Student: The target is a DUF2200 domain-containing protein from Lacticaseibacillus: MTKSVGEMKMASIYALYLNKVRRKGRSQAELNAVLGWLTGWPEEELAALPETLTVAHFCDQAKWTTHADQISGMICGVRVEKVTDPLMRRVREMDKVVDELAKGRPIAKIIRSGQPN

The starting binder is a nanobody: QVQLQESGGGLVQAGGSLRLSCAASGNIFGIAAMGWYRQAPGKEREFVAGINWDGIPDYADSVKGRFTISRDNAKNTVYLQMNSLKPEDTAVYYCAVVYLSDSVRGGDPDYWGQGTQVTVSS

Here is the predicted structure of the unmutated complex.
């Protein structure tokens, strides 16, 4: 069994996300746009995450969009909206939007309600 | 990155059994499904069996009833029990993992093992 998700390095998780979306024809810029919207982290910081930054600290420092609670559906065998642990719910929200990006969903549809223009 | 370590391949006579194992290590968070593909010489790599996080298996028709897939989520390990082996089961067997999505079949697996040879002699 691995360590809890909160003790994992966020840079390692980001690398898995990047590899996944690139294999599906999406760019790093698109990944950063979606994660930046969700987490409030600046794009340049997402591209240069310290290797020592844990998932728990990343999520703690994030300025989560007020629309994060609209993220729902199946991911990693669970429904995001049914995850009760606050840290795991944030992680599953990230997983879900990255999966949507990897499946080709337009960014405008990934970014939940309040989309300007 | 993720490392996948396969073991359990070898030479076996027709009608025999083998048990393959594949352990995942490294950045294993987000692995939703694990499974096996195989490739015989001159043929395309084909799906054999997959299993999602909840333990729900999926099998290619050619192996149903003979092969059983299982996983140990605590060890991040997937197993393939292969019974009643036939010469046509001869192939290199590849462990496969899928991040985020929960199906190995029809998907494009995110990581592959190095492969383990299974040879079934008559």
């Amino acid at each position: 069994m691995t360590k809890s998700v909160g003790e994992m390095k966020m840079a390692s998780i980001y690398a898995l996300y990047l590899n996944k979306v690139r294999r599906k024809g999406r760019s790093q810029a698109e990944l950063n746009a979606v994660l930046g919207w969700l987490t409030g982290w600046p794009e340049e910081e997402l591209a240069a995450l310290p290797e020592t930054l844990t998932v728990a600290h990343f999520c703690d420092q994030a300025k989560w969009t007020t629309h994060a609670d609209q993220i729902s559906g199946m991911i990693c065998g669970v429904r995001v909206e049914k995850v009760t642990d606050p840290l795991m719910r944030r992680v599953r929200e990230m997983d879900k939007v990255v999966d949507e990006l990897a499946k080709g969903r337009p960014i405008a549809k990934i970014i939940r309600s309040g989309q300007p223009n | 990155q993720v490392q996948l370590q396969e073991s359990g391949g070898g030479l076996v006579q027709a009608g025999g059994s083998l048990r393959l194992s594949c352990a995942a290590s490294g950045n294993i968070f987000g692995i939703a499904a694990m499974g096996w593909y195989r490739q015989a010489p001159g043929k395309e790599r084909e799906f054999v069996a997959g299993i999602n996080w909840d333990g729900i298996p999926d099998y290619a028709d050619s192996v149903k009833g003979r092969f059983t897939i299982s996983r140990d989520n605590a060890k991040n390990t997937v197993y393939l029990q292969m019974n009643s082996l036939k010469p046509e089961d001869t192939a290199v067997y590849y462990c496969a993992v899928v991040y985020l999505s929960d199906s190995v079949r029809g998907g494009d697996p995110d990581y592959w093992g190095q492969g383990t040879q299974v040879t079934v002699s008559s």

Where do they meet?

Tutor: At a largely helical site. The target offers hydrophobic residues such as M8 and L16, basic K20 and R23, acidic D95 and D99, and a loop around C76. The binder, numbered sequentially rather than by an antibody scheme, engages mainly through its CDR1 and CDR3 loops. All structures and outcomes here are predictions, untested by experiment.

Student: Binder D108, in CDR3, forms a salt bridge with target R23. Would D108→T make the binder better?

Tutor: Probably not; it looks worse. The variant cannot be placed reliably on the target. Threonine is neutral, so losing the attraction to R23 is a likely cause.

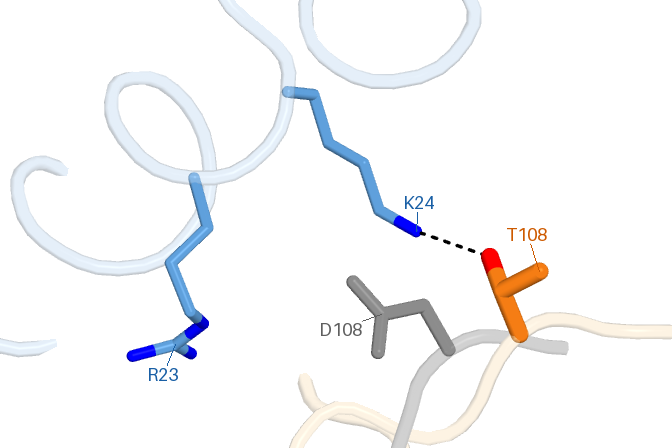
D108→T near target R23 and K24, with the old side chain gray, the new one orange and target residues blue. These views use one predicted model apiece and draw its polar contacts as dashes; some don't hold up in repeat predictions, and the text doesn't count them.

Student: Can you tell me whether D108→S, at that same salt bridge, improves or worsens binding?

Tutor: It is predicted to worsen it, again with no dependable binding arrangement. Serine lacks threonine's branching, so the missing charge seems a better explanation than shape.

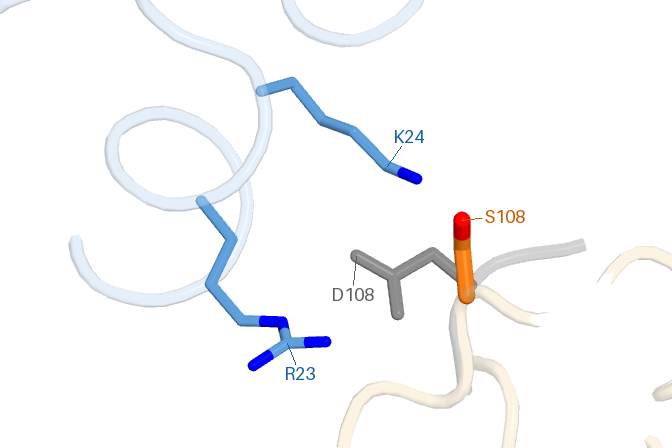
D108→S laid onto the parent's pose, near target R23 and K24.

Student: Binder L100, in CDR3, rests against target D95, V98 and D99 and shares a backbone hydrogen bond with C76. True or false: L100→N weakens binding.

Tutor: True, predicted binding weakens, and the binder's placement becomes uncertain. Polar asparagine probably suits V98 and the aspartates' carbon atoms less well than leucine does.

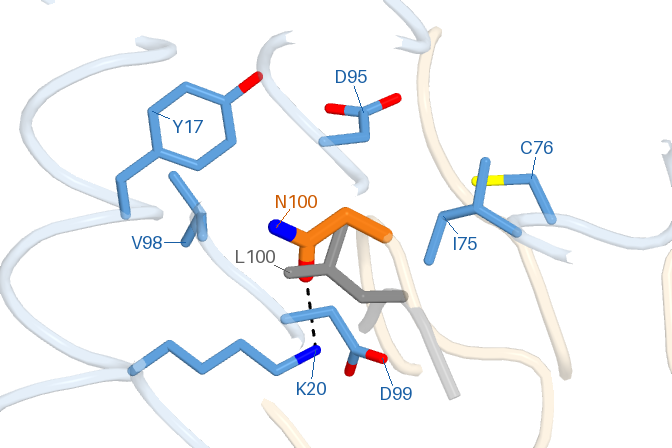
L100→N among target C76, D95, V98 and D99.

Student: Binder D110, also in CDR3, forms salt bridges with target K20 and R23. Describe the binding consequence of D110→K.

Tutor: Decline, as modelled. No trustworthy complex emerges, but a positive lysine would presumably be repelled by those basic residues. The starting design is still the parent sequence.

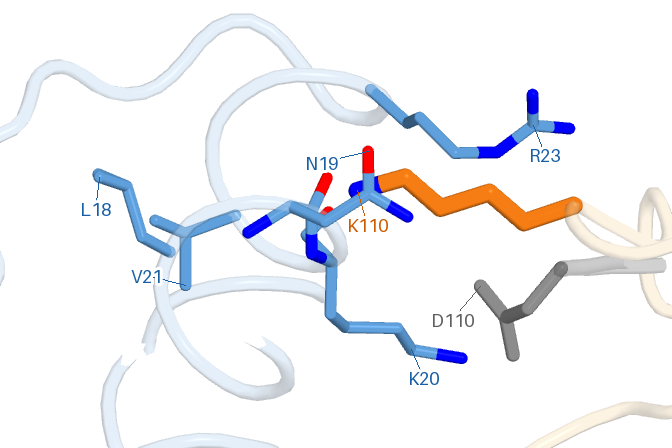
D110→K laid onto the parent's pose, near target N19, K20 and R23.

Student: Binder N52, in CDR2, has no lasting contact with the target. Tighter or looser binding after N52→R?

Tutor: Tighter, by prediction. R52 lies against target G77 and hydrogen-bonds to its backbone, while binder W53 gains a hydrogen bond to the backbone of target C76. Arginine's length probably lets it reach a loop that asparagine cannot. This variant becomes the parent sequence.

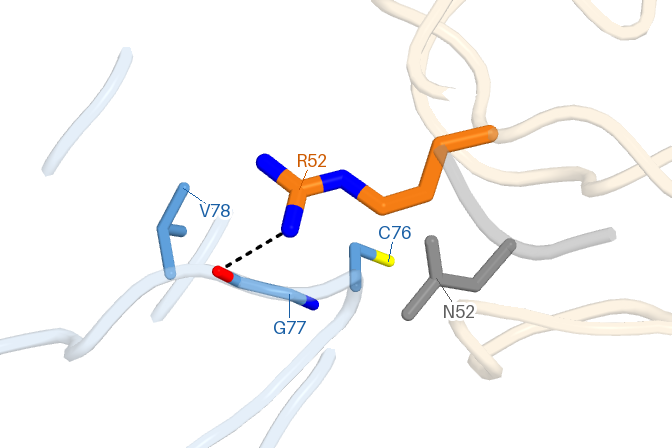
N52→R beside target C76, G77 and V78.

Student: Binder G30, in CDR1, hydrogen-bonds through its backbone to target R92. Does G30→L improve complementarity at the interface?

Tutor: Yes, computed binding improves. L30 trades that bond for contact with target K3, S4 and M8, while binder N27 leaves M8. Added packing may outweigh those losses. The parent sequence now carries both R52 and L30.

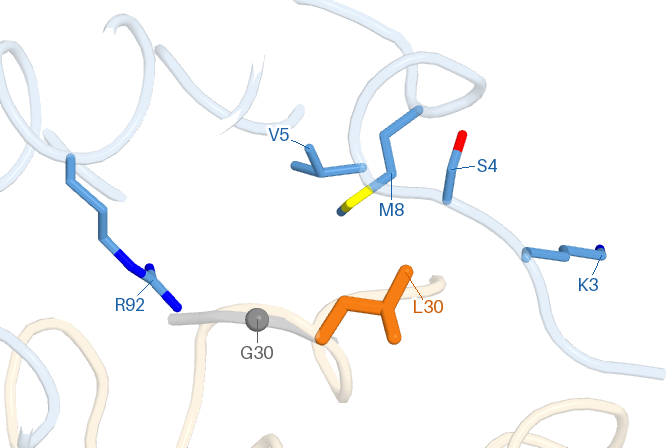
G30→L with target K3, S4, M8 and R92.

Student: Back to binder D110 and its salt bridges to target K20 and R23. Would D110→N make the binder better?

Tutor: Probably not; it looks about unchanged. N110 instead touches target L16 and hydrogen-bonds to its backbone and to N19, while binder Y111 loses its own bond to N19. The new contacts may offset the lost bridges, so a neutral amide seems tolerable where a positive charge is not. D110 stays.

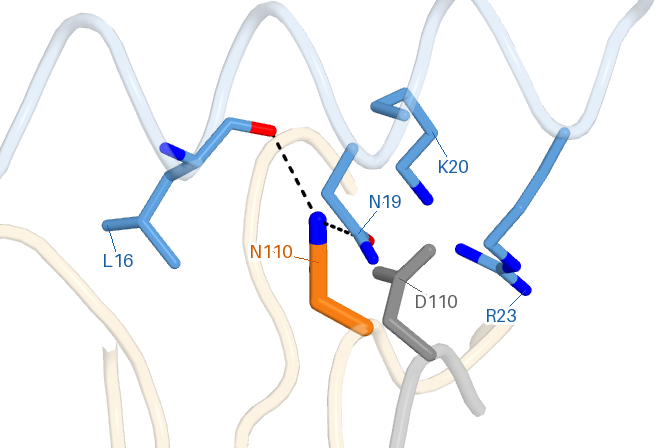
D110→N with target L16, N19, K20 and R23.

Student: Binder P57, in CDR2, makes no consistent target contact. Can you tell me whether P57→T improves or worsens binding?

Tutor: It improves predicted binding. T57 makes no consistent contact either, but the binder shifts. In CDR1, N27 meets target M8 and L16, F29 gains S4, and L30 leaves S4 and M8. Removing proline may relax the backbone, though the contacts don't establish a cause. T57 joins the parent sequence.

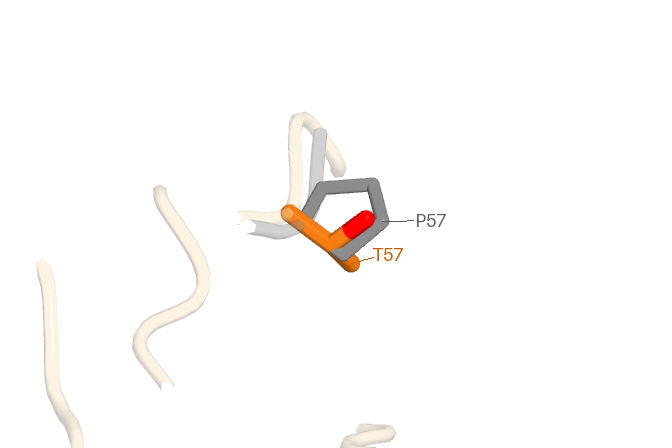
P57→T with the earlier binder laid onto the new pose and no target residue near enough to draw.

Student: Binder Y99, in CDR3, leans on target L16. True or false: Y99→F weakens binding.

Tutor: False; expected binding barely shifts. The binder repositions, but F99 still meets L16, and its backbone hydrogen-bonds to target K20. The hydroxyl therefore appears dispensable. The parent sequence keeps Y99.

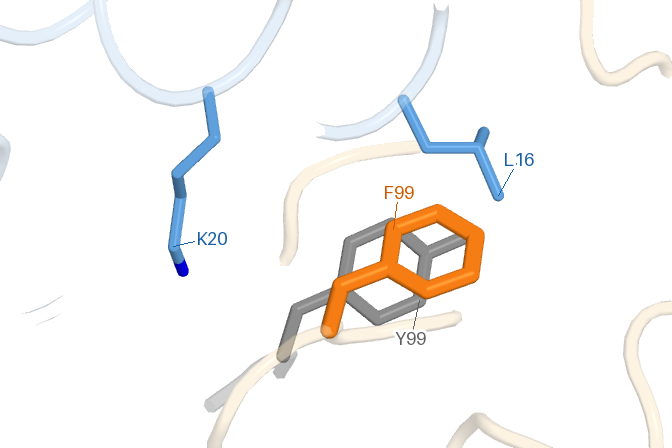
Y99→F beside target L16 and K20.

Student: Binder I31, in CDR1, only grazes target C76. What is the binding consequence of I31→R?

Tutor: Decline, in the prediction. R31 reaches target I13, hydrogen-bonds to Y17 and forms a salt bridge with D95, but sits near positive R92. The binder also moves, and its F29 loses target S4 and M88. Repulsion and disturbed packing plausibly cost more than the new bridge supplies.

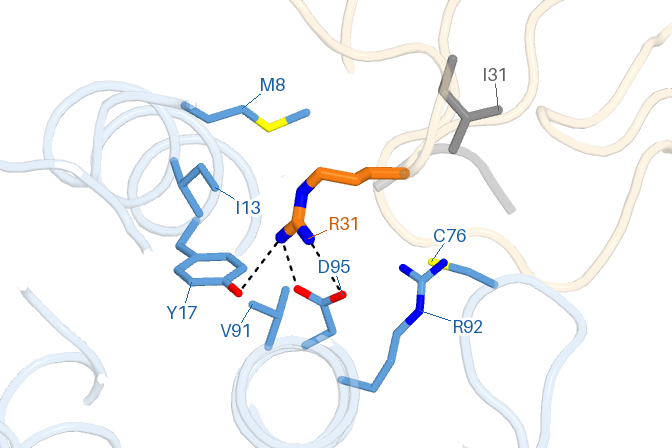
I31→R among target I13, Y17, R92 and D95.

Student: In the current parent sequence, binder L30 sits against target L16 and Y17. Tighter or looser after L30→F?

Tutor: Looser, as computed. F30 settles against target S4, V5, M8 and M88, with a backbone hydrogen bond to R92. That is the patch used by binder F29, which loses M88, so the neighbouring rings may be competing for it.

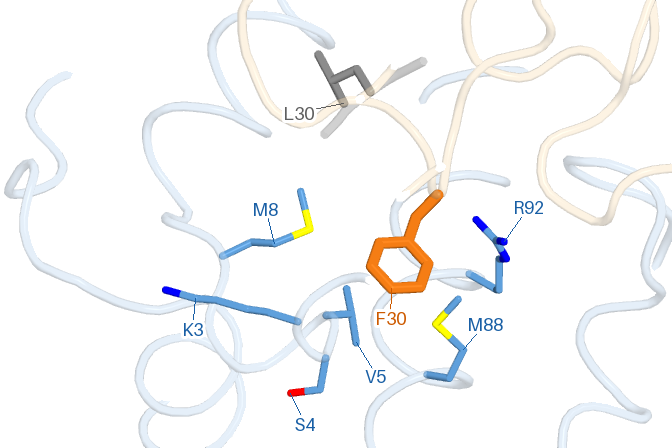
L30→F near target S4, V5, M8 and M88, with the earlier binder laid onto the new pose.

Student: Binder A32, in CDR1, just brushes target C76. Does A32→I improve complementarity?

Tutor: No, modelled binding worsens. I32 makes only glancing contact with target L16. The binder shifts, losing the backbone hydrogen bonds from its F29 to target R92 and from its L100 to target C76. The branched side chain seems to unsettle its surroundings while adding little.

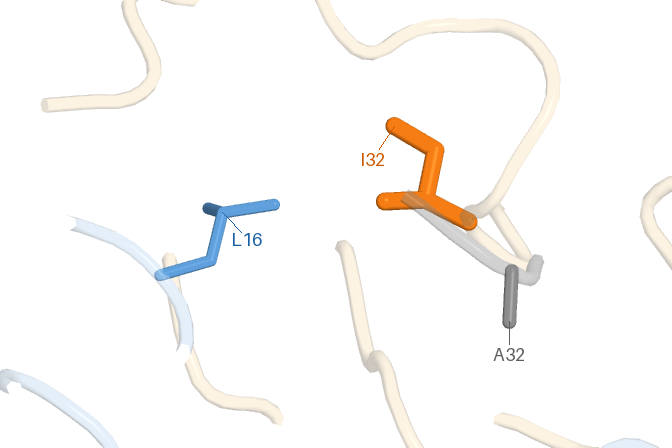
A32→I near target L16, with the earlier binder laid onto the new pose.

Student: Binder L30 still contacts target L16 and Y17. Would L30→K make the binder better?

Tutor: Probably not; it looks worse. In a shifted complex, K30 lies along target T2 and K3 and hydrogen-bonds to the K3 backbone, while binder N27 loses target M8 and L16. A charged side chain probably suits the surface at L16 and Y17 less well than leucine.

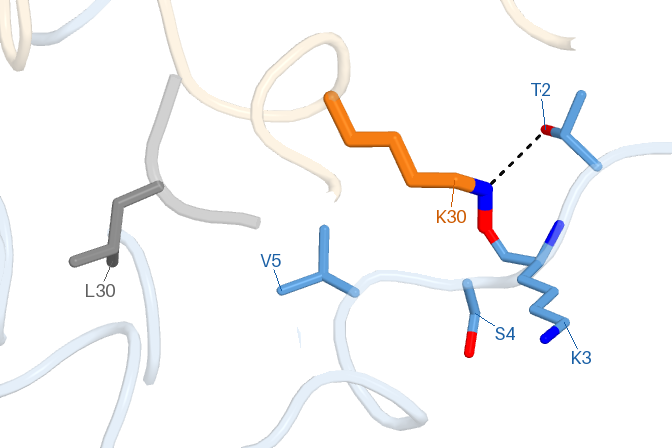
L30→K near target T2 and K3, with the earlier binder laid onto the new pose.

Student: Can you tell me whether Y99→G, at the binder residue resting on target L16, improves or worsens binding?

Tutor: It worsens predicted binding greatly, leaving no reliable placement. Since phenylalanine is tolerated, the ring probably matters, either by covering L16 or by supporting CDR3, which glycine would make more flexible.

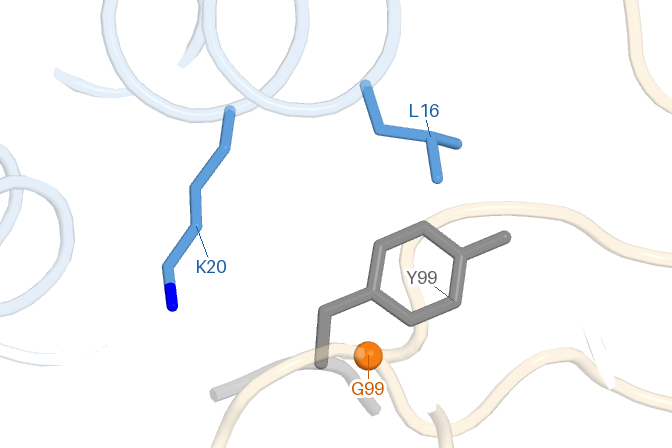
Y99→G beside target L16 and K20.

Student: Binder L100 now nestles among target K20, I75, D95, V98 and D99, keeping its backbone bond to C76. True or false: L100→Y weakens binding.

Tutor: True, it is expected to become far weaker. The complex is too uncertain to read new contacts from, but tyrosine's ring is plausibly too large for this pocket.

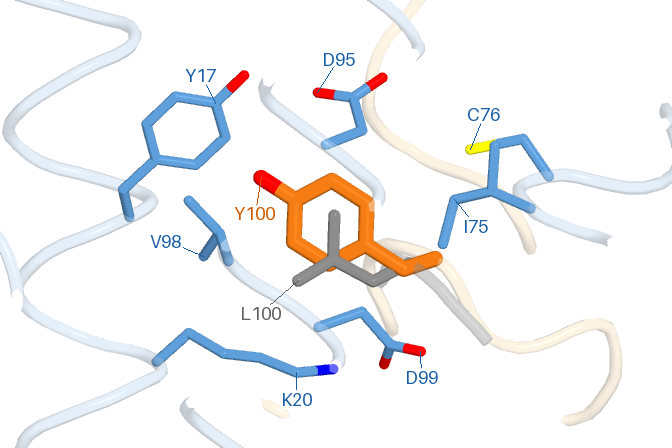
L100→Y among target K20, I75, C76, D95, V98 and D99.

Student: In that same pocket, what verdict describes the binding consequence of L100→I?

Tutor: Decline, by prediction. The binder shifts, and I100 touches target Y17, K20, D95, V98 and D99 but loses I75 and the backbone bond to C76. Isoleucine matches leucine in size but branches closer to the backbone, so shape seems to matter as well as hydrophobicity.

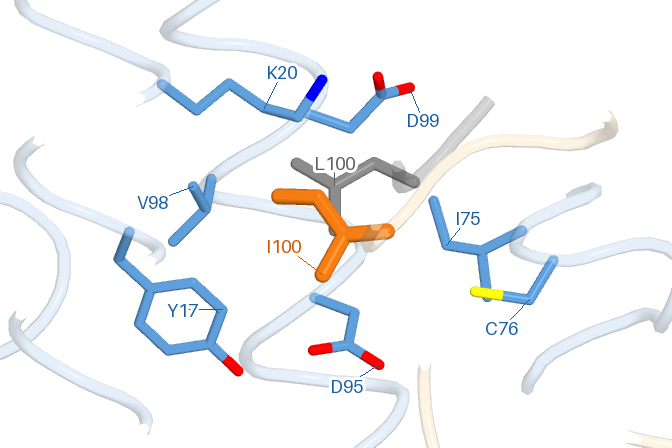
L100→I with target Y17, K20, I75, C76, D95, V98 and D99.

Student: Binder F29, in CDR1, fits against target S4, V5, M8 and M88, with a backbone hydrogen bond to R92. Tighter or looser after F29→T?

Tutor: Much looser, as modelled. Of those partners, T29 keeps only M8, and binder D102 also loses a salt bridge with target K24. Small, polar threonine probably cannot cover this largely hydrophobic patch.

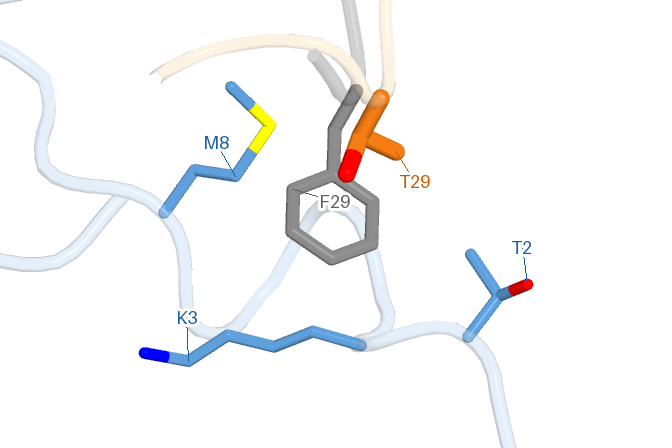
F29→T near target T2, K3 and M8, with the earlier binder laid onto the new pose.

Student: Which design is best overall?

Tutor: The one combining G30→L, N52→R and P57→T: QVQLQESGGGLVQAGGSLRLSCAASGNIFLIAAMGWYRQAPGKEREFVAGIRWDGITDYADSVKGRFTISRDNAKNTVYLQMNSLKPEDTAVYYCAVVYLSDSVRGGDPDYWGQGTQVTVSS

It is predicted to bind far better than the starting design, with a confidently modelled interface.

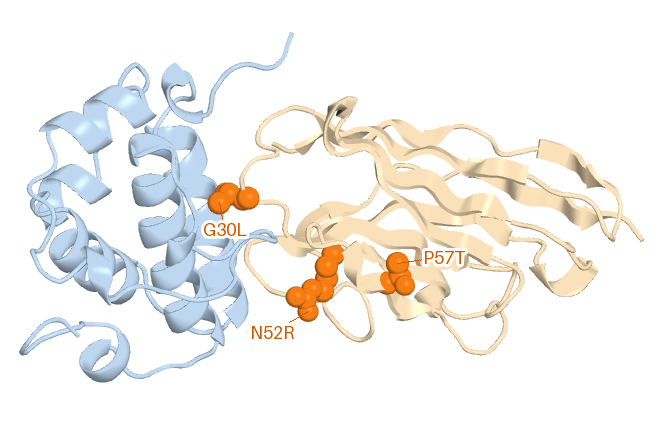
The whole final complex, with the target pale blue, the binder pale orange and the side chains from G30→L, N52→R and P57→T as orange spheres.

Student: What does this target want from a binder?

Tutor: The predictions favor well-fitted hydrophobic anchors. Binder F29 covers target V5, M8 and M88, and L100 fills the pocket by I75 and V98 while its backbone bonds to C76. Binder position 99 wants an aromatic ring against target L16, with or without the hydroxyl. At position 30, leucine does better than glycine, phenylalanine or lysine.

Around those anchors, they favor an acidic residue at binder 108 facing target R23, aspartate or asparagine at 110, and arginine at 52, which reaches the target's G77 loop when introduced, although that contact is not evident in the final complex. Threonine at 57 seems to help indirectly.

They argue against shrinking binder F29 or Y99, altering the shape or polarity of L100, adding bulk at 32, and placing positive charge at 31 or 110, near the target's basic residues. New contacts are worth weighing against whatever they displace elsewhere in the interface.